The surface that this nanobody covers on its target, a bacterial flavodoxin domain-containing protein, combines parts of helices, a short stretch of strand and several loops. It offers acidic side chains, neutral polar groups and exposed backbone. Everything said here about structures, contacts and binding outcomes was computed rather than measured.

Target sequence: MKGAIFFSGKYGSTEQYANWIGEATGLPVFSINNPNADPSEFDYLILGSSIIYFKLSIRKWAEVNLSKLNGRSKILFSVSGAGPSDKLERWVAKSFPTVLLSQMDHVALAGRLDHSKVNWLIKLSLWIGSLFNPDPLASKEERYGFDHVDKDSIKPIIERIGQLMHDVVPVKN

Starting nanobody sequence: QVQLQESGGGLVQAGGSLRLSCAVSGITVSIIAMYWYRQAPGKQRELVAIIKVNGSTIYADSAKGRFTISRDNTKNTVYLQMDNLKPEDTAVYYCNAVYKDGDYWGQGTQVTVSS

A model of the two together, with the target as the first chain:
């Protein structure tokens, strides 16, 4: 079976995870902004998304391209500052039409906060939170950013890709 | 070609149980999501249950707690176990798969629940 990786965003932890998965699996890696990349040419898909303002950054692209994604097994990895949580799983479940959700397996990954790329409202929220944090190191991380990116967290994704890569359409006897 | 064939329907009394089977050929059930739908007379077809590639399941509110979707990868077959059946469960039940450009349906199996 033929697979590809599509990710939303550039110069961030989502792209970094997408590239690590591509290196480990040999799958081609595309930005969703690449006009020459057509997800309908593939049998299964790996979708990478950031969480920005409590929304998956890939969501709109997936809805616009629904007919090209439909009928293909999808592994969605999401990248957020904190990583996995029950609240995150509920957001993901609300972010897509049922037709896409039913074909989609979600893996939550932890990302980084790059202060230089963060919206001023988020910066203000983090700065306010740092004022109430008595730990000087934690307060500094809230004001200046952090990096929770973990390459080993992609292992479940790699294992699932291996299963899809080696699964064969039933041979007729 | 992908073919789906339902079986296991019939007449059952309220409170009873029934297991539907969907035999699949032309595609491996472990690589795609599989669906059960139903259509009662005079109503639109409605989703009943989904089994995802990773084995996790999603149920319509009307099915939760009473119906169980499962699959057997060695037999390439999907099941719908229906317990505590009610007269409102009377419908033709269809299994469904979507793979790339194909939307595949079985012929349907009638389930009739008498009071």
């Amino acid at each position: 079976m033929k697979g590809a990786i599509f990710f939303s965003g550039k110069y961030g932890s989502t792209e970094q995870y997408a590239n690590w998965i591509g290196e480990a699996t040999g799958l081609p890696v595309f930005s969703i902004n690449n006009p020459n990349a057509d997800p309908s040419e593939f049998d299964y898909l790996i979708l990478g998304s950031s969480i920005i303002y409590f929304k998956l950054s890939i969501r709109k692209w997936a809805e616009v391209n629904l007919s090209k994604l439909n009928g293909r097994s999808k592994i969605l990895f999401s990248v957020s500052g904190a990583g996995p949580s029950d609240k995150l799983e509920r957001w993901v479940a609300k972010s897509f039409p049922t037709v896409l959700l039913s074909q989609m397996d979600h893996v939550a990954l932890a990302g980084r906060l790059d202060h230089s790329k963060v919206n001023w409202l988020i910066k203000l929220s983090l700065w306010i939170g740092s004022l109430f944090n008595p730990d000087p190191l934690a307060s500094k991380e809230e004001r200046y950013g952090f990096d929770h990116v973990d390459k080993d967290s992609i292992k479940p994704i790699i294992e699932r890709i291996g299963q899809l890569m080696h699964d064969v359409v039933p041979v007729k006897n | 070609q992908v073919q789906l064939q339902e079986s296991g329907g019939g007449l059952v009394q309220a409170g009873g149980s029934l297991r539907l089977s969907c035999a699949v050929s032309g595609i491996t059930v472990s690589i795609i999501a599989m669906y059960w739908y139903r259509q009662a007379p005079g109503k639109q077809r409605e989703l009943v249950a989904i089994i995802k590639v990773n084995g996790s399941t999603i149920y319509a509110d009307s099915a939760k707690g009473r119906f169980t979707i499962s699959r057997d990868n060695t037999k390439n077959t999907v099941y719908l176990q229906m317990d505590n059946l009610k007269p409102e469960d009377t419908a033709v039940y269809y299994c469904n798969a979507v793979y790339k450009d194909g939307d595949y349906w079985g012929q349907g199996t009638q389930v009739t629940v008498s009071s």

Residues are numbered sequentially along each chain, without an antibody numbering scheme.

The starting nanobody used all three binding loops. In CDR1, Thr28 hydrogen-bonded to the backbone of target Val168, Ile31 lay against target Met1 and Asp167, Ala33 rested on target Gln103, and Tyr35 hydrogen-bonded to target Ser102 and Gln103. In CDR2, Ile50 touched target Ser102, Lys52 bonded to the backbone of target Leu101 and Met104, and Asn54 bonded to target Asp105. In CDR3, Val98 touched target Gly71, and Lys100 formed a salt bridge with target Asp43. Each mutant was made from, and compared with, the current lead, meaning the best design up to that point.

The first mutant, I31R/I32R/N54S/G55D, came out ahead of the starting design in the prediction. In CDR1, Arg31 gave up isoleucine's contact with target Met1 but hydrogen-bonded to the backbone of target Gln163 and His166, while its own backbone bonded to target Ser73. Position 32, previously without a steady partner, gained a salt bridge to target Asp167.

In CDR2, Ser54 kept the hydrogen bond to target Asp105 and added one through its backbone, whereas Asp55, like the glycine before it, made no lasting contact. Binder Lys52 now also touched target Asp105, and binder Tyr35 lost its bond to target Gln103. The new polar pairings plausibly suited this acidic surface, though no single swap could be credited. All four were carried forward.

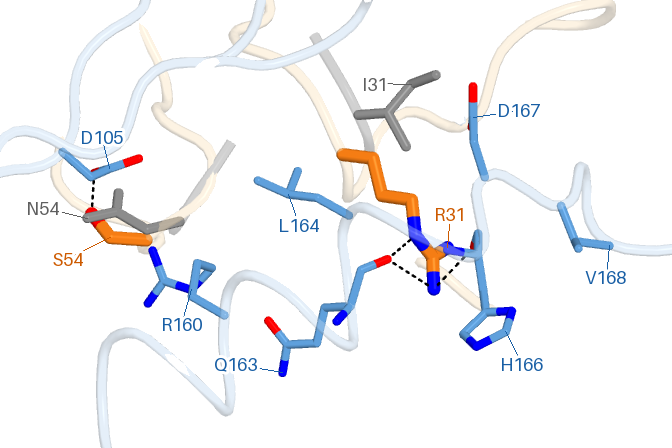
The I31R and N54S swaps near target Asp105, Gln163, His166 and Asp167, with old side chains in gray, new ones in orange and target residues in blue. In every panel, a dashed line is a polar contact in that particular model; some don't hold up in repeat predictions, and the text doesn't count them.

With G26L/Y99L, predicted affinity rose. Position 26 in CDR1 only grazed target Val169 before and after, as position 99 in CDR3 did target Gly71, and binder Val98 lost its contact with that glycine. These contacts did not explain the gain. Both leucines became part of the current lead.

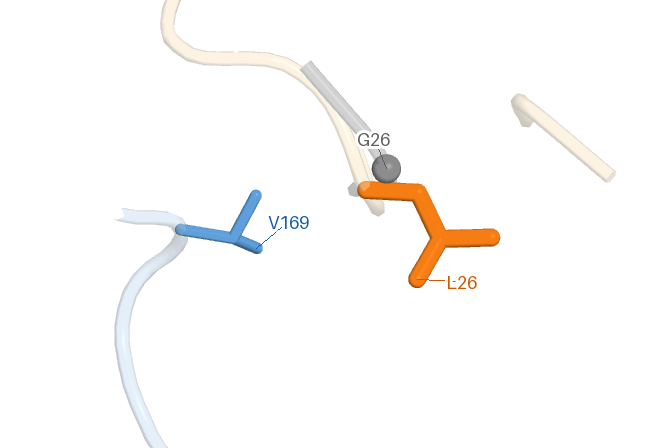
The G26L swap beside target Val169.

R32S ranked far worse. In the current lead's model, this CDR1 arginine only brushed target Ser73 and Asp167, yet with serine the nanobody could not be placed reliably. Because the swap stood alone, the arginine evidently mattered more than its light contact suggested, perhaps through attraction to the aspartate, which a short, neutral serine could not match.

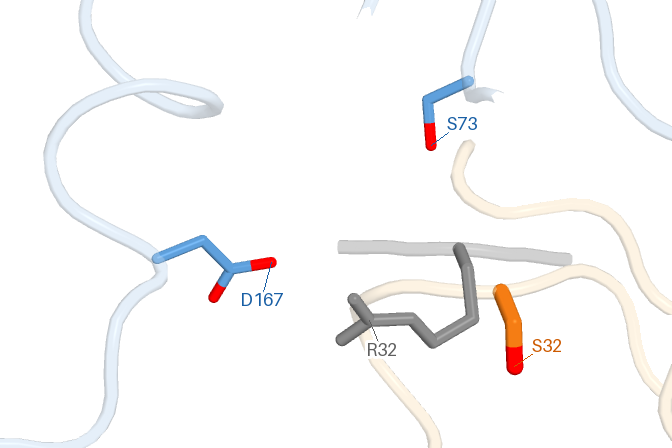
The R32S swap near target Ser73 and Asp167.

Predicted affinity fell with T28G/R31Y, both in CDR1. Binder Thr28 had by now been hydrogen-bonding to target Asp167, and glycine left no steady contact. Tyr31 kept its backbone bond to target Ser73 and lay against target Gln163 and Asp167, but lacked the hydrogen bond and salt bridge that arginine had made with them. Lost polar contacts at either position could have been responsible.

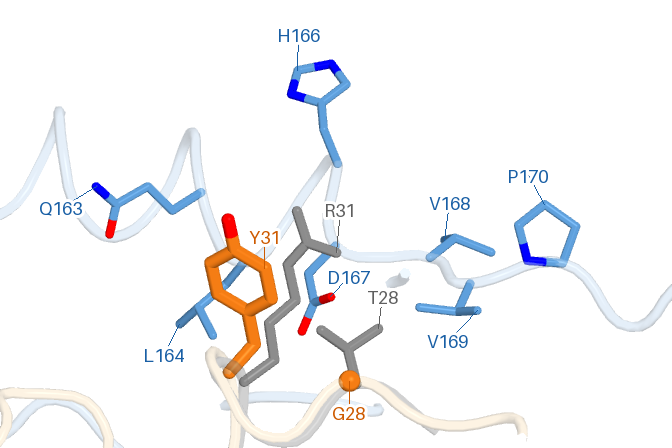
The R31Y and T28G swaps with target Gln163, Asp167 and Val168.

L26G/R31L/L99Y/K100N came out far behind in the prediction, and no dependable complex emerged. Besides undoing both adopted leucines, it removed the salt-bridging charges of binder Arg31 and Lys100, which had paired with target Asp167 and Asp43 respectively. Weakening CDR1 and CDR3 together was a plausible cause, but the swaps could not be separated.

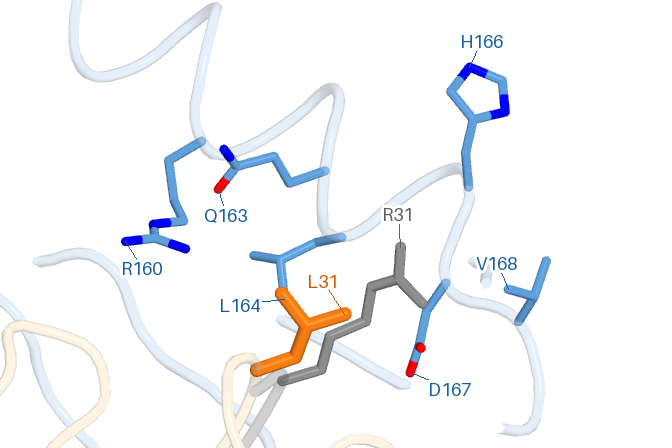
The R31L swap among target Gln163, Leu164 and Asp167.

The single swap Y35F ranked worse. Phenylalanine still rested on target Ser102 but had no hydroxyl to hydrogen-bond with it. Elsewhere in CDR1, Ser30 and Arg31 gained bonds to target Asp167, and Arg31 touched target Met1, apparently without making up the loss. This suggested that tyrosine's hydroxyl contributed something beyond the packing of its ring.

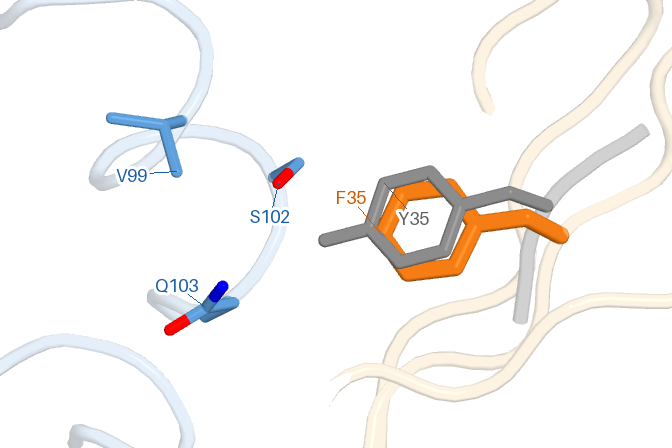
The Y35F swap beside target Val99, Ser102 and Gln103.

For T28I/R31E/R32Y/L99M, predicted affinity decreased sharply. No trustworthy arrangement was found, so only the old contacts offered clues. The CDR1 swaps removed a hydroxyl and two positive charges from around target Asp167 and introduced a glutamate that might repel it. The CDR3 swap replaced a leucine that had scarcely met target Gly71, and its share was unknown.

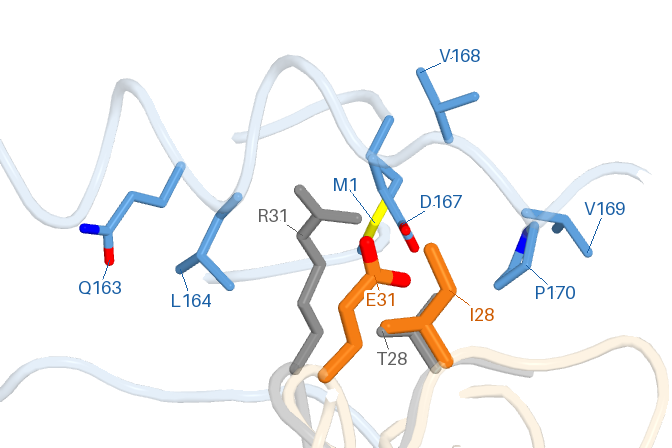
The R31E and T28I swaps, laid onto the earlier design's pose, near target Met1, Gln163 and Asp167.

R31N increased predicted affinity. This CDR1 asparagine preserved the backbone bond to target Ser73 and the packing against target Leu164 and Asp167. It gave up the salt bridge and hydrogen-bonded to target Gln163, where arginine had bonded to that residue's backbone. Binder Val53 also gained a backbone bond to target Asp105.

A compact amide may have fitted this spot better than a long, flexible arginine. The charge may also have been dispensable because binder Arg32 formed a salt bridge to target Asp167 in this design. Asn31 joined the current lead.

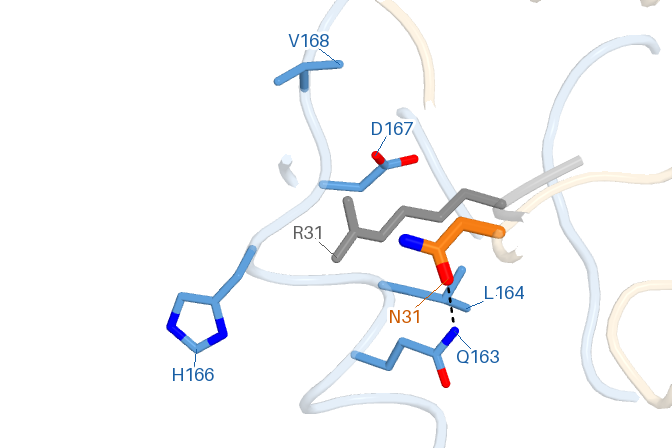
The R31N swap among target Gln163, Leu164 and Asp167.

T28Y/R32N/K52T/L99V ranked far worse and left the nanobody's position uncertain. Binder Thr28 and Arg32 had both engaged target Asp167, while Lys52 had reached the backbone of target Leu101 and Met104. Threonine was probably too short to replace that lysine, although the CDR1 losses or the peripheral CDR3 swap could also have contributed.

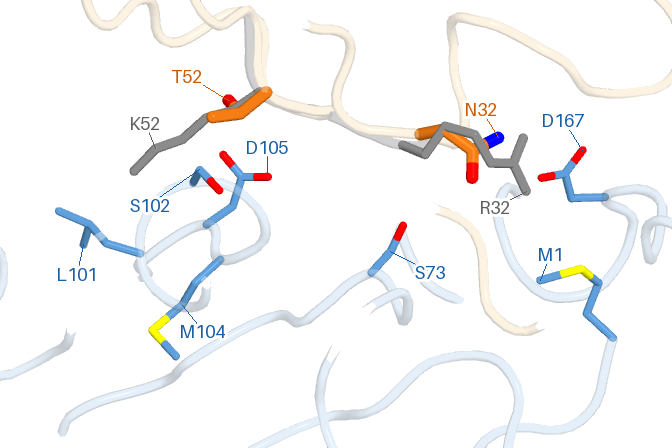
The K52T and R32N swaps, laid onto the earlier design's pose, with target Leu101, Met104 and Asp167.

Predicted affinity fell steeply with L26K/I58S/K100F/G102N, for which no convincing complex was obtained. Binder positions 26, 58 and 102 had made little or no contact. Lys100 in CDR3, however, had paired with target Asp43, lain along target Arg72 and bonded backbone to backbone with target Gly71. Phenylalanine cannot form a salt bridge, which made that swap the likeliest suspect, though an unproven one.

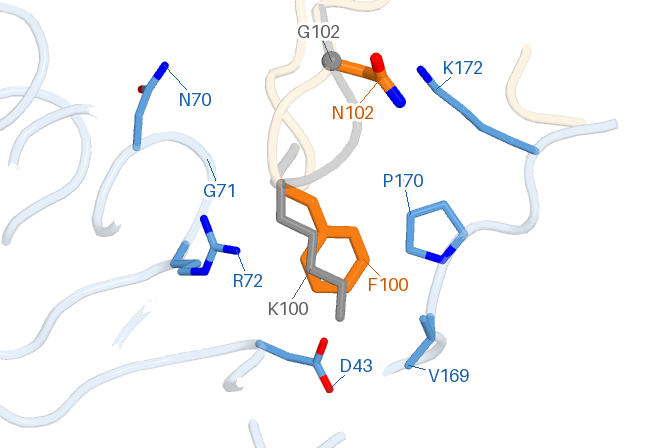
The K100F and G102N swaps, laid onto the earlier design's pose, near target Asp43, Gly71 and Arg72.

N31L/S54N/L99Y/K100Q finished far behind in the prediction, with no reliable placement. It removed the CDR1 amide that had bonded to target Gln163, enlarged the CDR2 residue against target Asp105, and neutralized the CDR3 partner of target Asp43, while restoring tyrosine near target Gly71. With all three loops altered, the loss could not be traced to one.

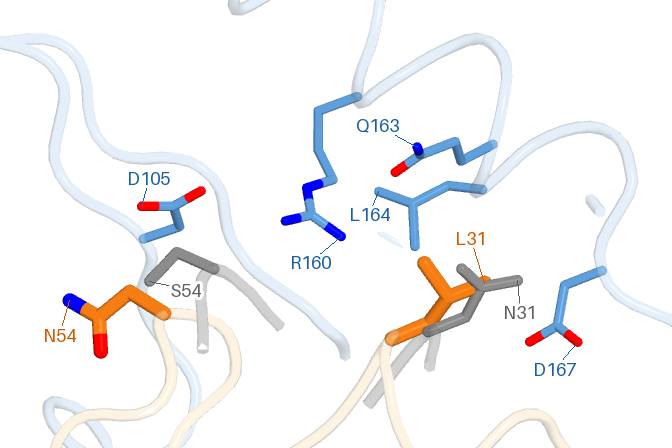
The N31L and S54N swaps with target Asp105, Gln163 and Asp167.

K52Q/D101N brought a large decrease in predicted affinity, and the nanobody sat differently on the target. In CDR2, Gln52 lacked lysine's bonds to the backbone of target Leu101 and Met104, instead touching target Asp105 and His106 and bonding to the latter's backbone. In CDR3, Asn101 grazed target Arg90, where aspartate had had no steady partner. Lysine's long, charged side chain suits backbone carbonyls and may have held the original orientation, though its swap was not tested alone.

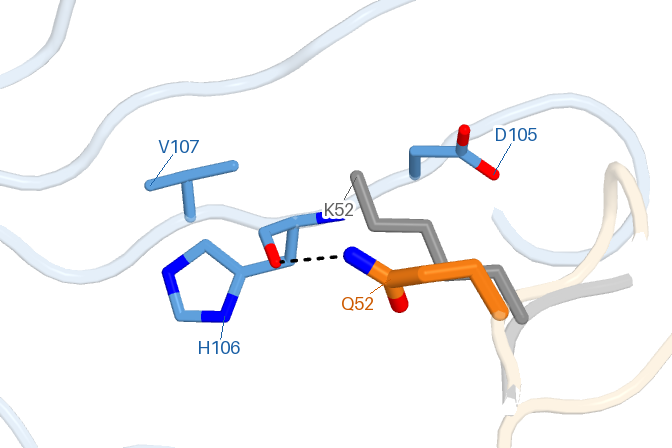
The K52Q swap, with the old binder laid onto the new pose, beside target Asp105, His106 and Val107.

The mutant R32V/L99F/D101N/Y104E ranked far worse and could not be positioned with confidence. The three replaced CDR3 residues had made little or no contact, whereas binder Arg32 had formed a salt bridge with target Asp167. Losing that charge fitted the earlier R32S result, without ruling out harm from CDR3.

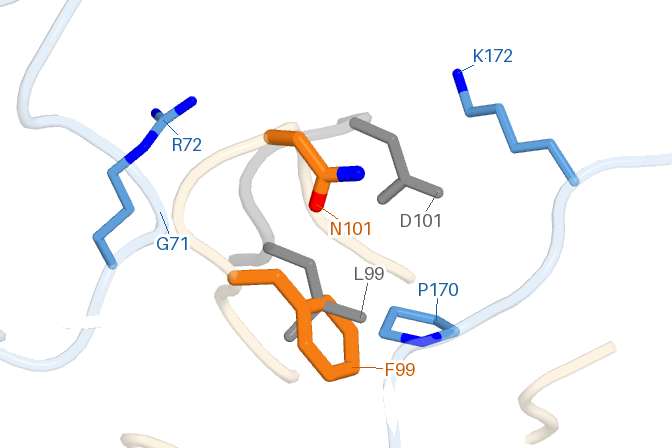
The L99F and D101N swaps, laid onto the earlier design's pose, near target Gly71, Arg72 and Pro170.

With N31M/L99Y, predicted affinity fell a long way. Met31 kept the backbone bond to target Ser73 and packed against target Gln163, Leu164 and Asp167, but lost the hydrogen bond to the glutamine. Tyr99 only skimmed target Asp43 and Gly71. Binder Val98 regained contact with that glycine, while binder Val53 lost its bond to target Asp105. Nonpolar packing may have been a poor substitute for the amide, but the tyrosine could also have mattered.

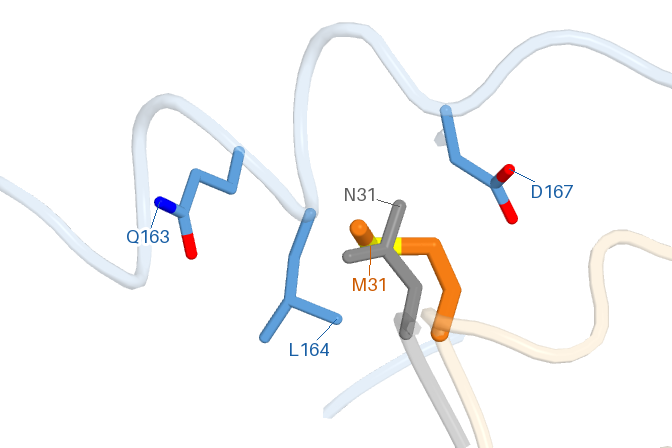
The N31M swap against target Gln163, Leu164 and Asp167.

I58V left predicted affinity essentially unchanged. Shortening this CDR2 side chain removed a glancing contact with target Leu101, and binder Ile50 no longer rested on target Ser102. Neither contact seemed to carry much weight, and the current lead kept its isoleucine.

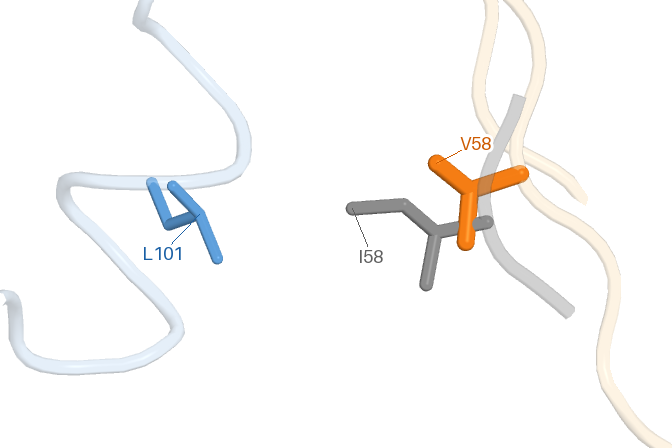
The I58V swap near target Leu101.

I27R came out far behind in the prediction. The CDR1 isoleucine had hardly touched target Pro170, whereas arginine lay against target Val168, and binder Gln1 gained a backbone bond to target Val171. However, binder Asn31 lost its bond to target Gln163, and binder Lys52 and Val53 lost contacts with target Asp105. Isoleucine may have supported the loop's shape, so that replacing it disturbed contacts some distance away.

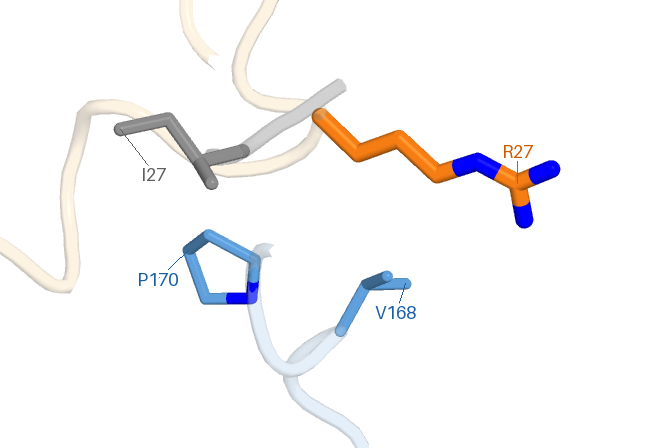
The I27R swap beside target Val168 and Pro170.

Predicted affinity decreased greatly with L26G/N31L/S54N/K100Q. Gly26 just reached target Val168, and Leu31 packed against target Gln163 without hydrogen-bonding to it. Asn54 retained the backbone bond to target Asp105 but lost the side-chain bond, and Gln100 traded the salt bridge with target Asp43 for a hydrogen bond and lost the backbone link to target Gly71.

Binder Thr28 also let go of target Asp167. At target Asp105, binder Lys52 lost contact and Val53 exchanged its bond for packing. The broad loss of polar contacts probably explained the result, with no swap singled out.

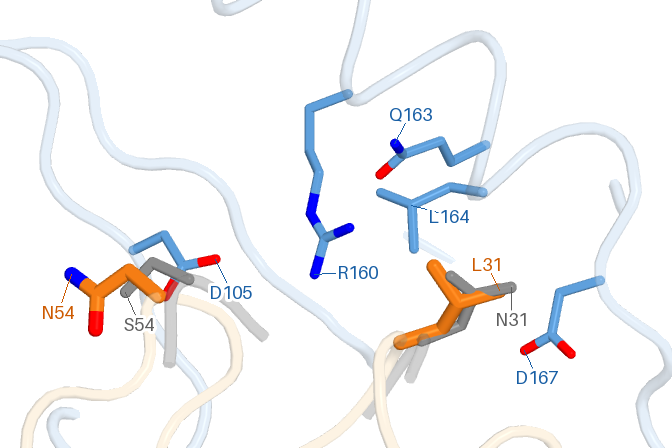
The N31L and S54N swaps near target Asp105, Arg160, Gln163 and Asp167.

The best design overall was the one reached with R31N, carrying G26L/I31N/I32R/N54S/G55D/Y99L relative to the start. It ranked far better than the starting nanobody, and its interface was predicted with confidence.

Final nanobody sequence: QVQLQESGGGLVQAGGSLRLSCAVSLITVSNRAMYWYRQAPGKQRELVAIIKVSDSTIYADSAKGRFTISRDNTKNTVYLQMDNLKPEDTAVYYCNAVLKDGDYWGQGTQVTVSS

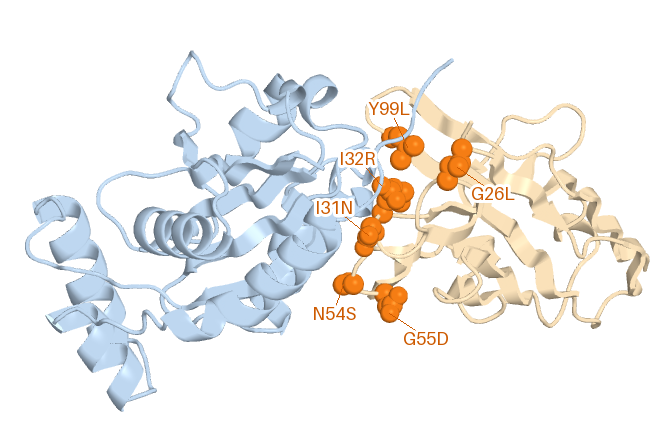
The whole final complex, with the target in pale blue, the binder in pale orange and side chains that differ from the start as orange spheres.

The predictions favored a binder with well-placed polar partners for target Asp167, Asp105 and Asp43. Single swaps gave the clearest evidence, all in CDR1: a compact asparagine at 31 for target Gln163, a positive arginine at 32 near target Asp167, a tyrosine hydroxyl at 35 for target Ser102, and isoleucine over arginine at 27. Combined swaps pointed, less firmly, to binder Thr28 for target Asp167, a long, charged Lys52 for the target backbone, a small Ser54 for target Asp105, and a positive Lys100 for target Asp43. The binder's leucines at 26 and 99 were favored as a pair for unclear reasons, and position 58 tolerated valine. The predictions disfavored designs that removed the positive charge at binder position 32, 52 or 100, put an acidic or bulky nonpolar residue at 31, or gave up the interface's hydrogen bonds for packing alone.